How does a small protein grip a surface that mixes greasy side chains, opposite charges side by side, and backbone groups that need hydrogen-bond partners? That is the problem posed by our target, a DUF3024 domain-containing protein from Desulfuromonadia. Its site includes W76, D78 and R79, along with the loop that ends the chain, P106 to G112. Every structure and binding effect here comes from computation, and none from measurement.

Here is the target: MALPELVKRSVETKLQRYCEQKVPSDVPLRILYTLRGNSVTIIESRPHYCENDRWVEVPVAQFRFSPEQRLWSLYWADRNLRWHPYEGLDPDPKIETLLQEIDRDPTCIFWG

And here is the starting binder, an 87-residue miniprotein: GKLIIVVKTYFGKDEVTVDGSVDDPVETIKKALEALEWPLDEDNEHLVFFLKEKLKVIARFRVYLDKDGRWRVESLDPGSNEIFLLN

Computed backbone of the complex, before any changes:
Amino acid sequence: MALPELVKRSVETKLQRYCEQKVPSDVPLRILYTLRGNSVTIIESRPHYCENDRWVEVPVAQFRFSPEQRLWSLYWADRNLRWHPYEGLDPDPKIETLLQEIDRDPTCIFWG
Amino acid sequence: GKLIIVVKTYFGKDEVTVDGSVDDPVETIKKALEALEWPLDEDNEHLVFFLKEKLKVIARFRVYLDKDGRWRVESLDPGSNEIFLLN
Repeated sequence: MALPELVKRSVETKLQRYCEQKVPSDVPLRILYTLRGNSVTIIESRPHYCENDRWVEVPVAQFRFSPEQRLWSLYWADRNLRWHPYEGLDPDPKIETLLQEIDRDPTCIFWG
Repeated sequence: GKLIIVVKTYFGKDEVTVDGSVDDPVETIKKALEALEWPLDEDNEHLVFFLKEKLKVIARFRVYLDKDGRWRVESLDPGSNEIFLLN
């Protein structure tokens, strides 16, 4: 089930702002997002450490929206690209709450 | 006691719960690597470990391959200067 259009536009605006503000200006690091159905994936993209013409994309966080509950749930990706529920934050109606949590990263599971 | 160990490298991260201690970081890190089946090889620059009690990070270490080909464990916490051999 896809997000309602007005919700989708608001979410995309907030995600774009987060991804832009997260990256220092002089670092070859990009923070991107994808939106598929009710799920947002936050991705870190950076050059390969020993092959300068290759880029590595690492999934960092995923926000899953439940239309029934009207709540976003936060997930983290392990090295095998399996998603796990994040235990540090209960599902929340505002995506901003999840963005703040991954930015603060108190458990060091998102950015380190 | 039970610690949650986050392992982070350039290419990814994972976590696992082990029976360990901040006072024995070498054994704790070995348990985490074994439980995660995480290979140590010379293509990694280094690994960073976060030791957690529940959700709170209580210690930070890096694991790296030194110039002599030995794996070392170094505390990243302020006020510590201890460096250990991993093996």

Each mutant is made from the best design so far, the baseline, and compared with it.

We begin with F50I, in the binder's third strand, where phenylalanine rests on the target's C108 and G112. The binder is predicted to bind about as before, so the baseline stays. Isoleucine reaches the same residues, suggesting that this spot needs no aromatic ring.

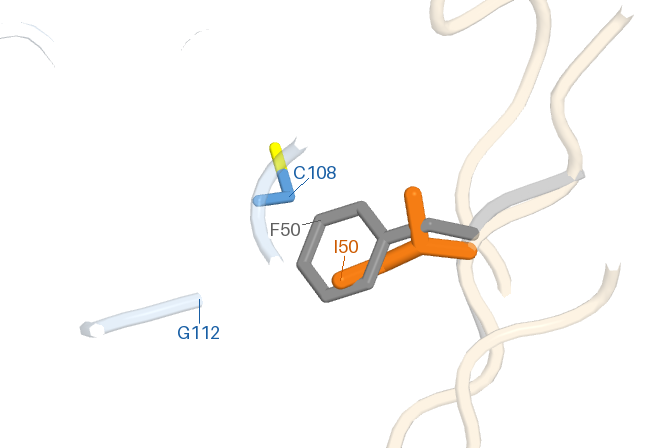
F50I beside the target's C108 and G112, with the old side chain gray, the new one orange and target residues blue. Each close-up shows one of several predicted models, with close polar atoms joined by dashes; the text follows the consensus of the predictions, so the two can differ.

Now take K13E/E15L/L36Y. In strand 2, K13 hydrogen-bonds to the backbone of the target's A77 and R79 and touches I109, while E15 lies against target W76. The backbone of helix residue L36 bonds to target R79. This variant is expected to bind far less avidly than the baseline. No reliable pose emerges. Reversing the charge at 13 near the target's acidic D78 and chain end may hurt, but nothing isolates it.

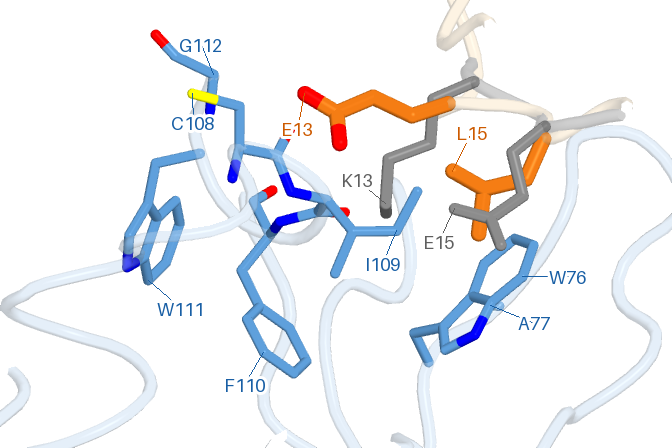
K13E/E15L laid onto the earlier pose, near target W76, A77 and C108 to G112.

Next is Y10E/D14W/D43Q/E45P. The binder's loop residue Y10 nestles among target R46, H48 and Y49 and hydrogen-bonds to R46 and P47. D14 forms a salt bridge with target R79, D43 bonds to target Y49, and E45 grazes it. The prediction flags a large affinity loss. The binder cannot be placed with confidence, perhaps because an aromatic contact and a salt bridge vanish together.

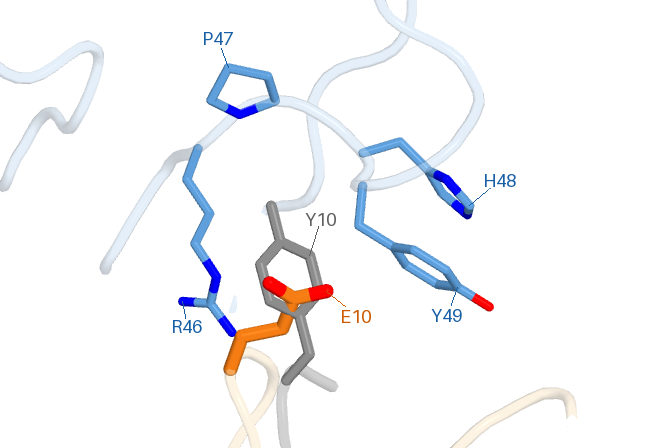
Y10E laid onto the earlier pose, beside target R46, P47, H48 and Y49.

What about E15F alone, replacing the glutamate against the target's W76? Introducing it is expected to lower binding sharply, and the model finds no convincing arrangement. A ring beside tryptophan sounds attractive, and the contacts don't explain why it fares so poorly.

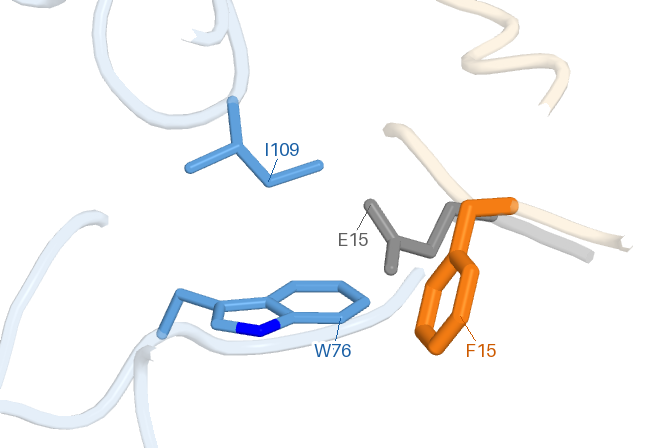
E15F with the target's W76 and I109.

V6W/D14Y/E45Y puts aromatics at the strand 1 valine touching target I109, the aspartate paired with target R79, and the glutamate skimming target Y49. The binder is now predicted to bind much less readily. Its placement is uncertain; crowding at I109 and the missing salt bridge are both plausible causes.

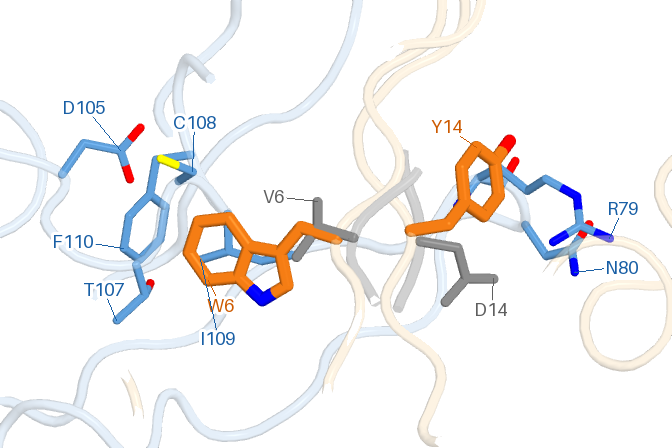
V6W/D14Y laid onto the earlier pose, near target R79, N80 and T107 to F110.

Consider K13Q/E37Q/E45D/L55I. Besides the lysine over target I109, it changes glutamates that brush target R79 and Y49, and a loop leucine resting on target T107. This variant is predicted to bind less avidly than the baseline. There is no dependable pose, so we cannot say which of these mild-looking swaps matters.

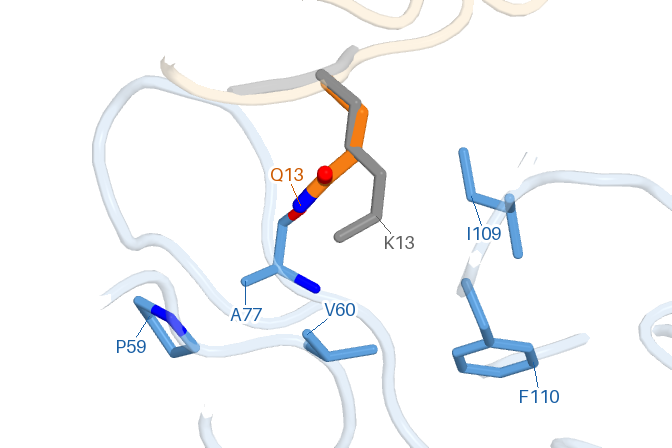
K13Q among the target's P59, V60, A77, I109 and F110.

Y10F takes the hydroxyl off the tyrosine that lies on target R46, H48 and Y49 and bonds to the backbone of P47. Computed affinity is about unchanged, and the baseline stands. Phenylalanine gives up the P47 bond, keeps the other contacts and adds target V56, so the hydroxyl seems dispensable.

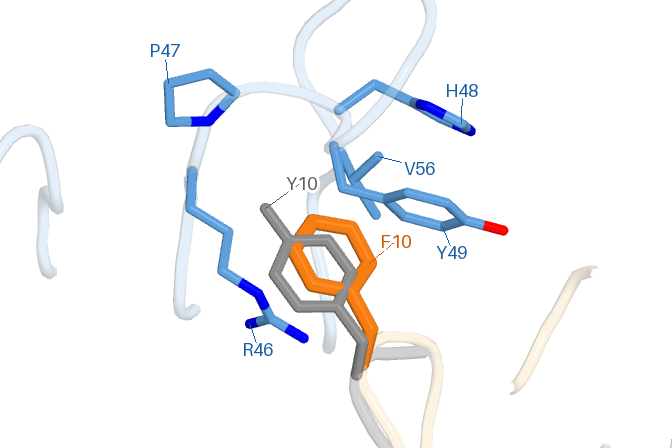
Y10F with target R46 to Y49 and V56.

Y10F/E15D/L36M repeats that swap, shortens the glutamate on target W76, and alters the leucine whose backbone bonds to target R79. These mutations are expected to lower binding greatly. No trustworthy pose results. Since Y10F alone is tolerated, suspicion falls on E15D, L36M or the combination.

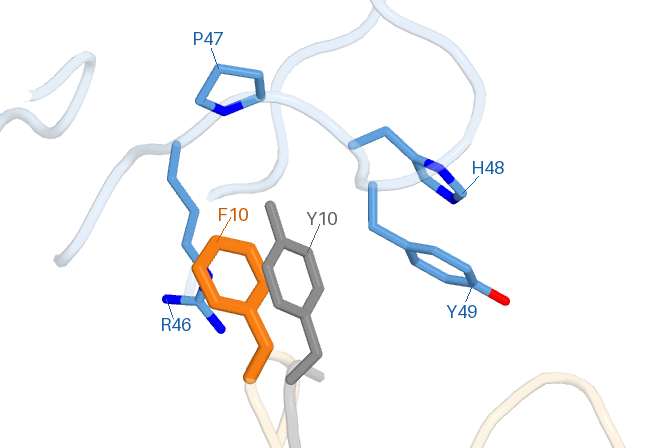
Y10F laid onto the earlier pose, beside target R46 to Y49.

L55N puts a small amide in place of the leucine against the target's T107. The binder is now predicted to bind less readily, and it lacks a well-defined position. Leucine's nonpolar surface and shape may suit threonine's methyl group better.

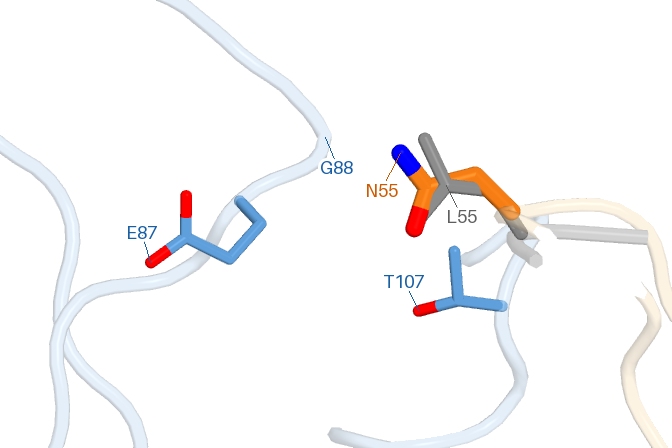
L55N near the target's E87, G88 and T107.

Now Y10F/W38I/V48E/F50I. The swaps at 10, by target R46 to Y49, and at 50, by target C108, return. They join changes to W38, which leans on target R79, and V48, which has no steady target contact. This variant is expected to bind more avidly, and it becomes the baseline, carrying all four mutations forward.

F10 loses its hydrogen bonds but adds target V56, I38 and I50 keep their predecessors' partners, and E48 makes no lasting contact. The binder's D14 shifts its packing from target D78 to R79, and D43 gains a hydrogen bond to target Y49. These adjustments may help, though no single mutation can take the credit.

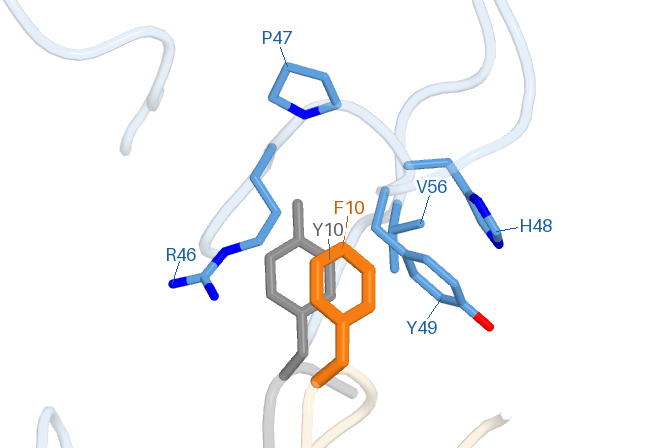
Y10F against target R46, P47, H48, Y49 and V56.

K8Y/D14Y/L36A replaces a strand 1 lysine bonded to the backbone of target W111, though close to the like-charged R46, along with the aspartate and leucine that hold target R79. The forecast is a steep drop in affinity. The complex has no clear geometry, and lost polar anchoring could be why.

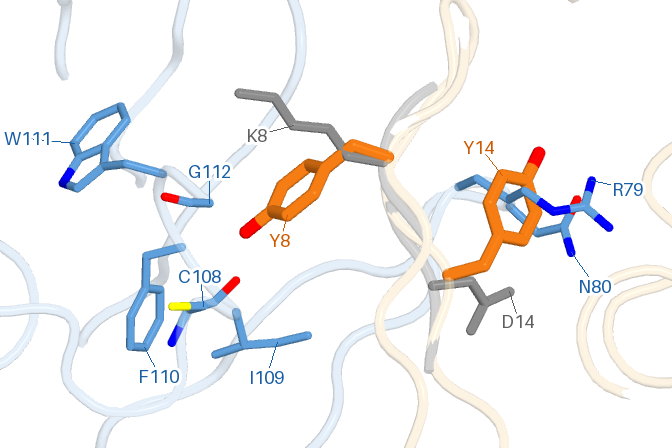
K8Y/D14Y laid onto the earlier pose, near target R79, N80 and C108 to G112.

In G12Y/E15Q/K52N, the strand 2 glycine hardly reaches target V58 and R79, E15 touches target W76 and I109, and K52, in strand 3, bonds to the backbone of target T107. Introducing these is predicted to raise binding, and all three enter the baseline.

Y12 now lies against target R79, Q15 keeps W76 but not I109, and N52 preserves the T107 bond. The binder's F10 and D14 gain hydrogen bonds with target R46 and R79, respectively, while its 10–11 loop loses some packing. Tyrosine suits arginine's flat, charged end and might supply the gain, but it is not tested alone.

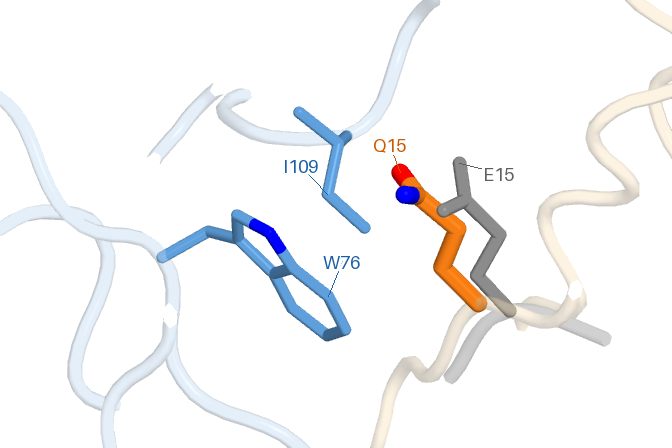
E15Q beside the target's W76 and I109.

V6A/K13H/D14G/I50D changes the valine on target I109, the lysine now on target I109 and F110, the aspartate paired with target R79, and the isoleucine on target C108. The binder is modelled as binding far less readily. It finds no secure position, plausibly because packing and charge pairing are stripped away while glycine loosens the strand.

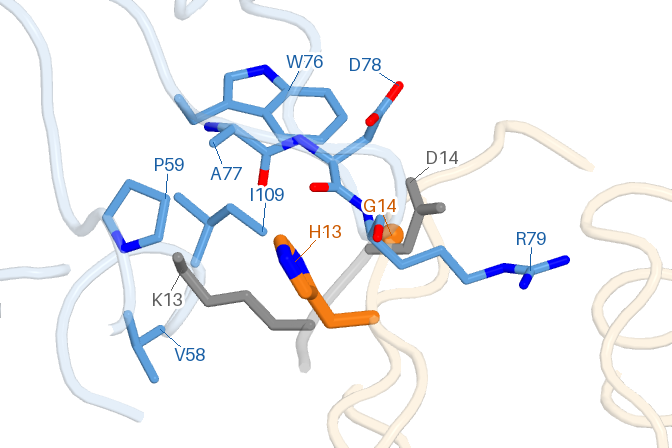
K13H/D14G laid onto the earlier pose, near target V58, P59, W76 to R79 and I109.

Take F10D/Q15W/I38D. F10 sits on target R46 and Y49, Q15 on W76, and I38 only just meets R79. This variant is expected to bind less avidly than the baseline. Yet W15 spreads across target W76, Y86, T107 and I109, and D38 forms a salt bridge with R79. Meanwhile D10 loses steady contact, and the binder's E37 loses its backbone bond to target R79. Apparently those losses outweigh the additions.

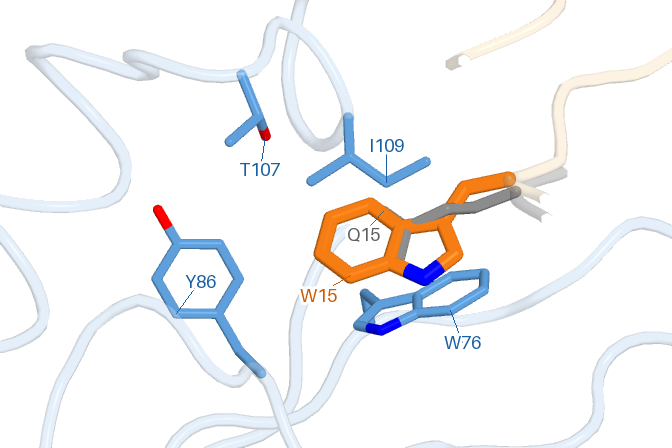
Q15W with the target's W76, Y86, T107 and I109.

Y12P/Q15L/I38Y alters the tyrosine on target R79, the glutamine on W76 and the isoleucine at the edge of R79. The calculation points to a large affinity loss. The binder shifts: P12 meets target R46, L15 stays on W76, and Y38 has no stable partner. K13 loses its backbone pairing with target R79, and F10 lets go of target Y49. Proline, which lacks a backbone NH, may distort the strand just before that pairing.

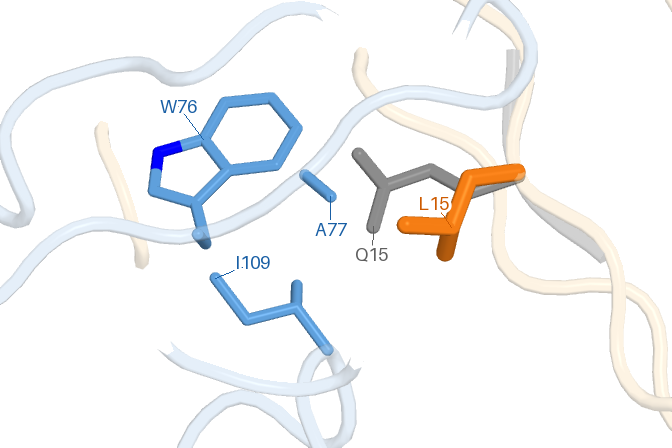
Q15L near target W76, A77 and I109, with the old binder laid onto the new pose.

F10G/F11R/Q15P/I38F removes the loop rings on target R46 and Y49, and changes the residues next to target W76 and R79. These mutations are predicted to lower binding severely. No credible pose appears. Lost ring packing and a proline within strand 2 could each contribute.

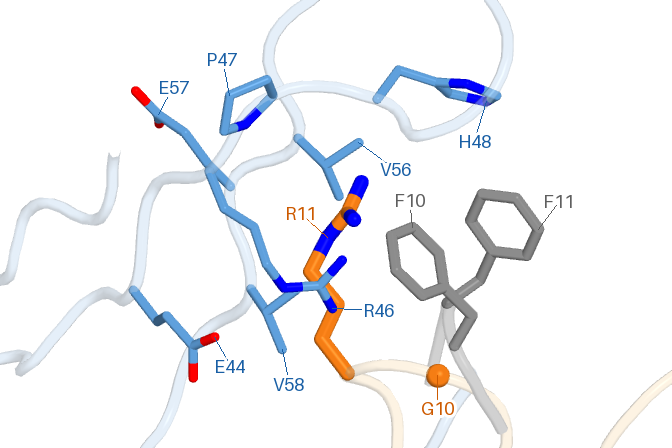
F10G/F11R laid onto the earlier pose, near target R46 to H48 and V56 to V58.

F11P changes just the loop phenylalanine resting on target Y49. The binder is now predicted to bind more readily, giving a new baseline. P11 sits on target V58, and Y12 extends to target V58 and L81, although F10 and D14 lose their backbone-mediated bonds to target R46 and R79. Proline probably shapes the turn so that Y12 settles onto this nonpolar patch.

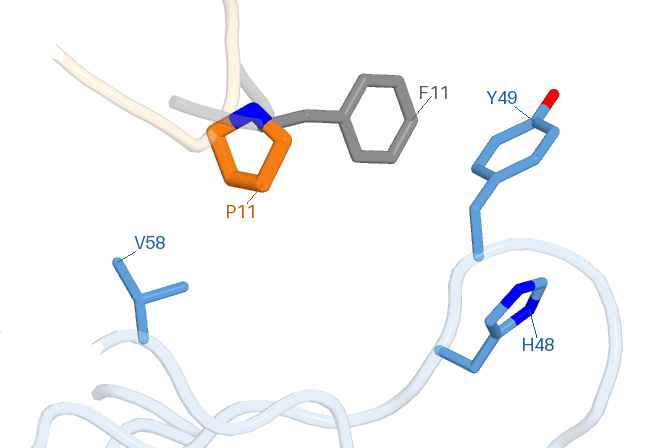
F11P with the target's H48, Y49 and V58.

That is the best design overall, carrying Y10F/F11P/G12Y/E15Q/W38I/V48E/F50I/K52N. Its modelled interface is confident, and its predicted binding is far better than at the start.

Here is its sequence: GKLIIVVKTFPYKDQVTVDGSVDDPVETIKKALEALEIPLDEDNEHLEFILNEKLKVIARFRVYLDKDGRWRVESLDPGSNEIFLLN

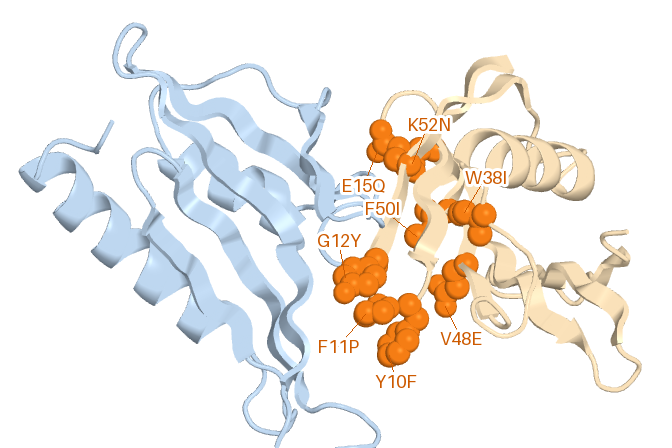
The final complex, with the target pale blue, the binder pale orange and side chains that differ from the start as orange spheres.

So what does this target want? The predictions favor surrounding its R79: backbone pairing from binder K13, a salt bridge from D14, packing from Y12 and I38, and backbone bonds from positions 36 and 37. They favor proline at binder position 11, with tyrosine at 12 covering target V58 and L81, and glutamine or glutamate at 15 against W76. Along the target's terminal loop, they favor nonpolar binder residues at 6, 50, 55 and 57, lysines at 8 and 13, and a hydrogen-bonding residue at 52. Either phenylalanine or tyrosine serves at binder position 10.

On the binder, they argue most directly against phenylalanine at 15 and asparagine at 55. More tentatively, since these changes come only in groups, they discourage replacing K13, D14 or L36, removing the ring at 10, and putting proline inside strand 2.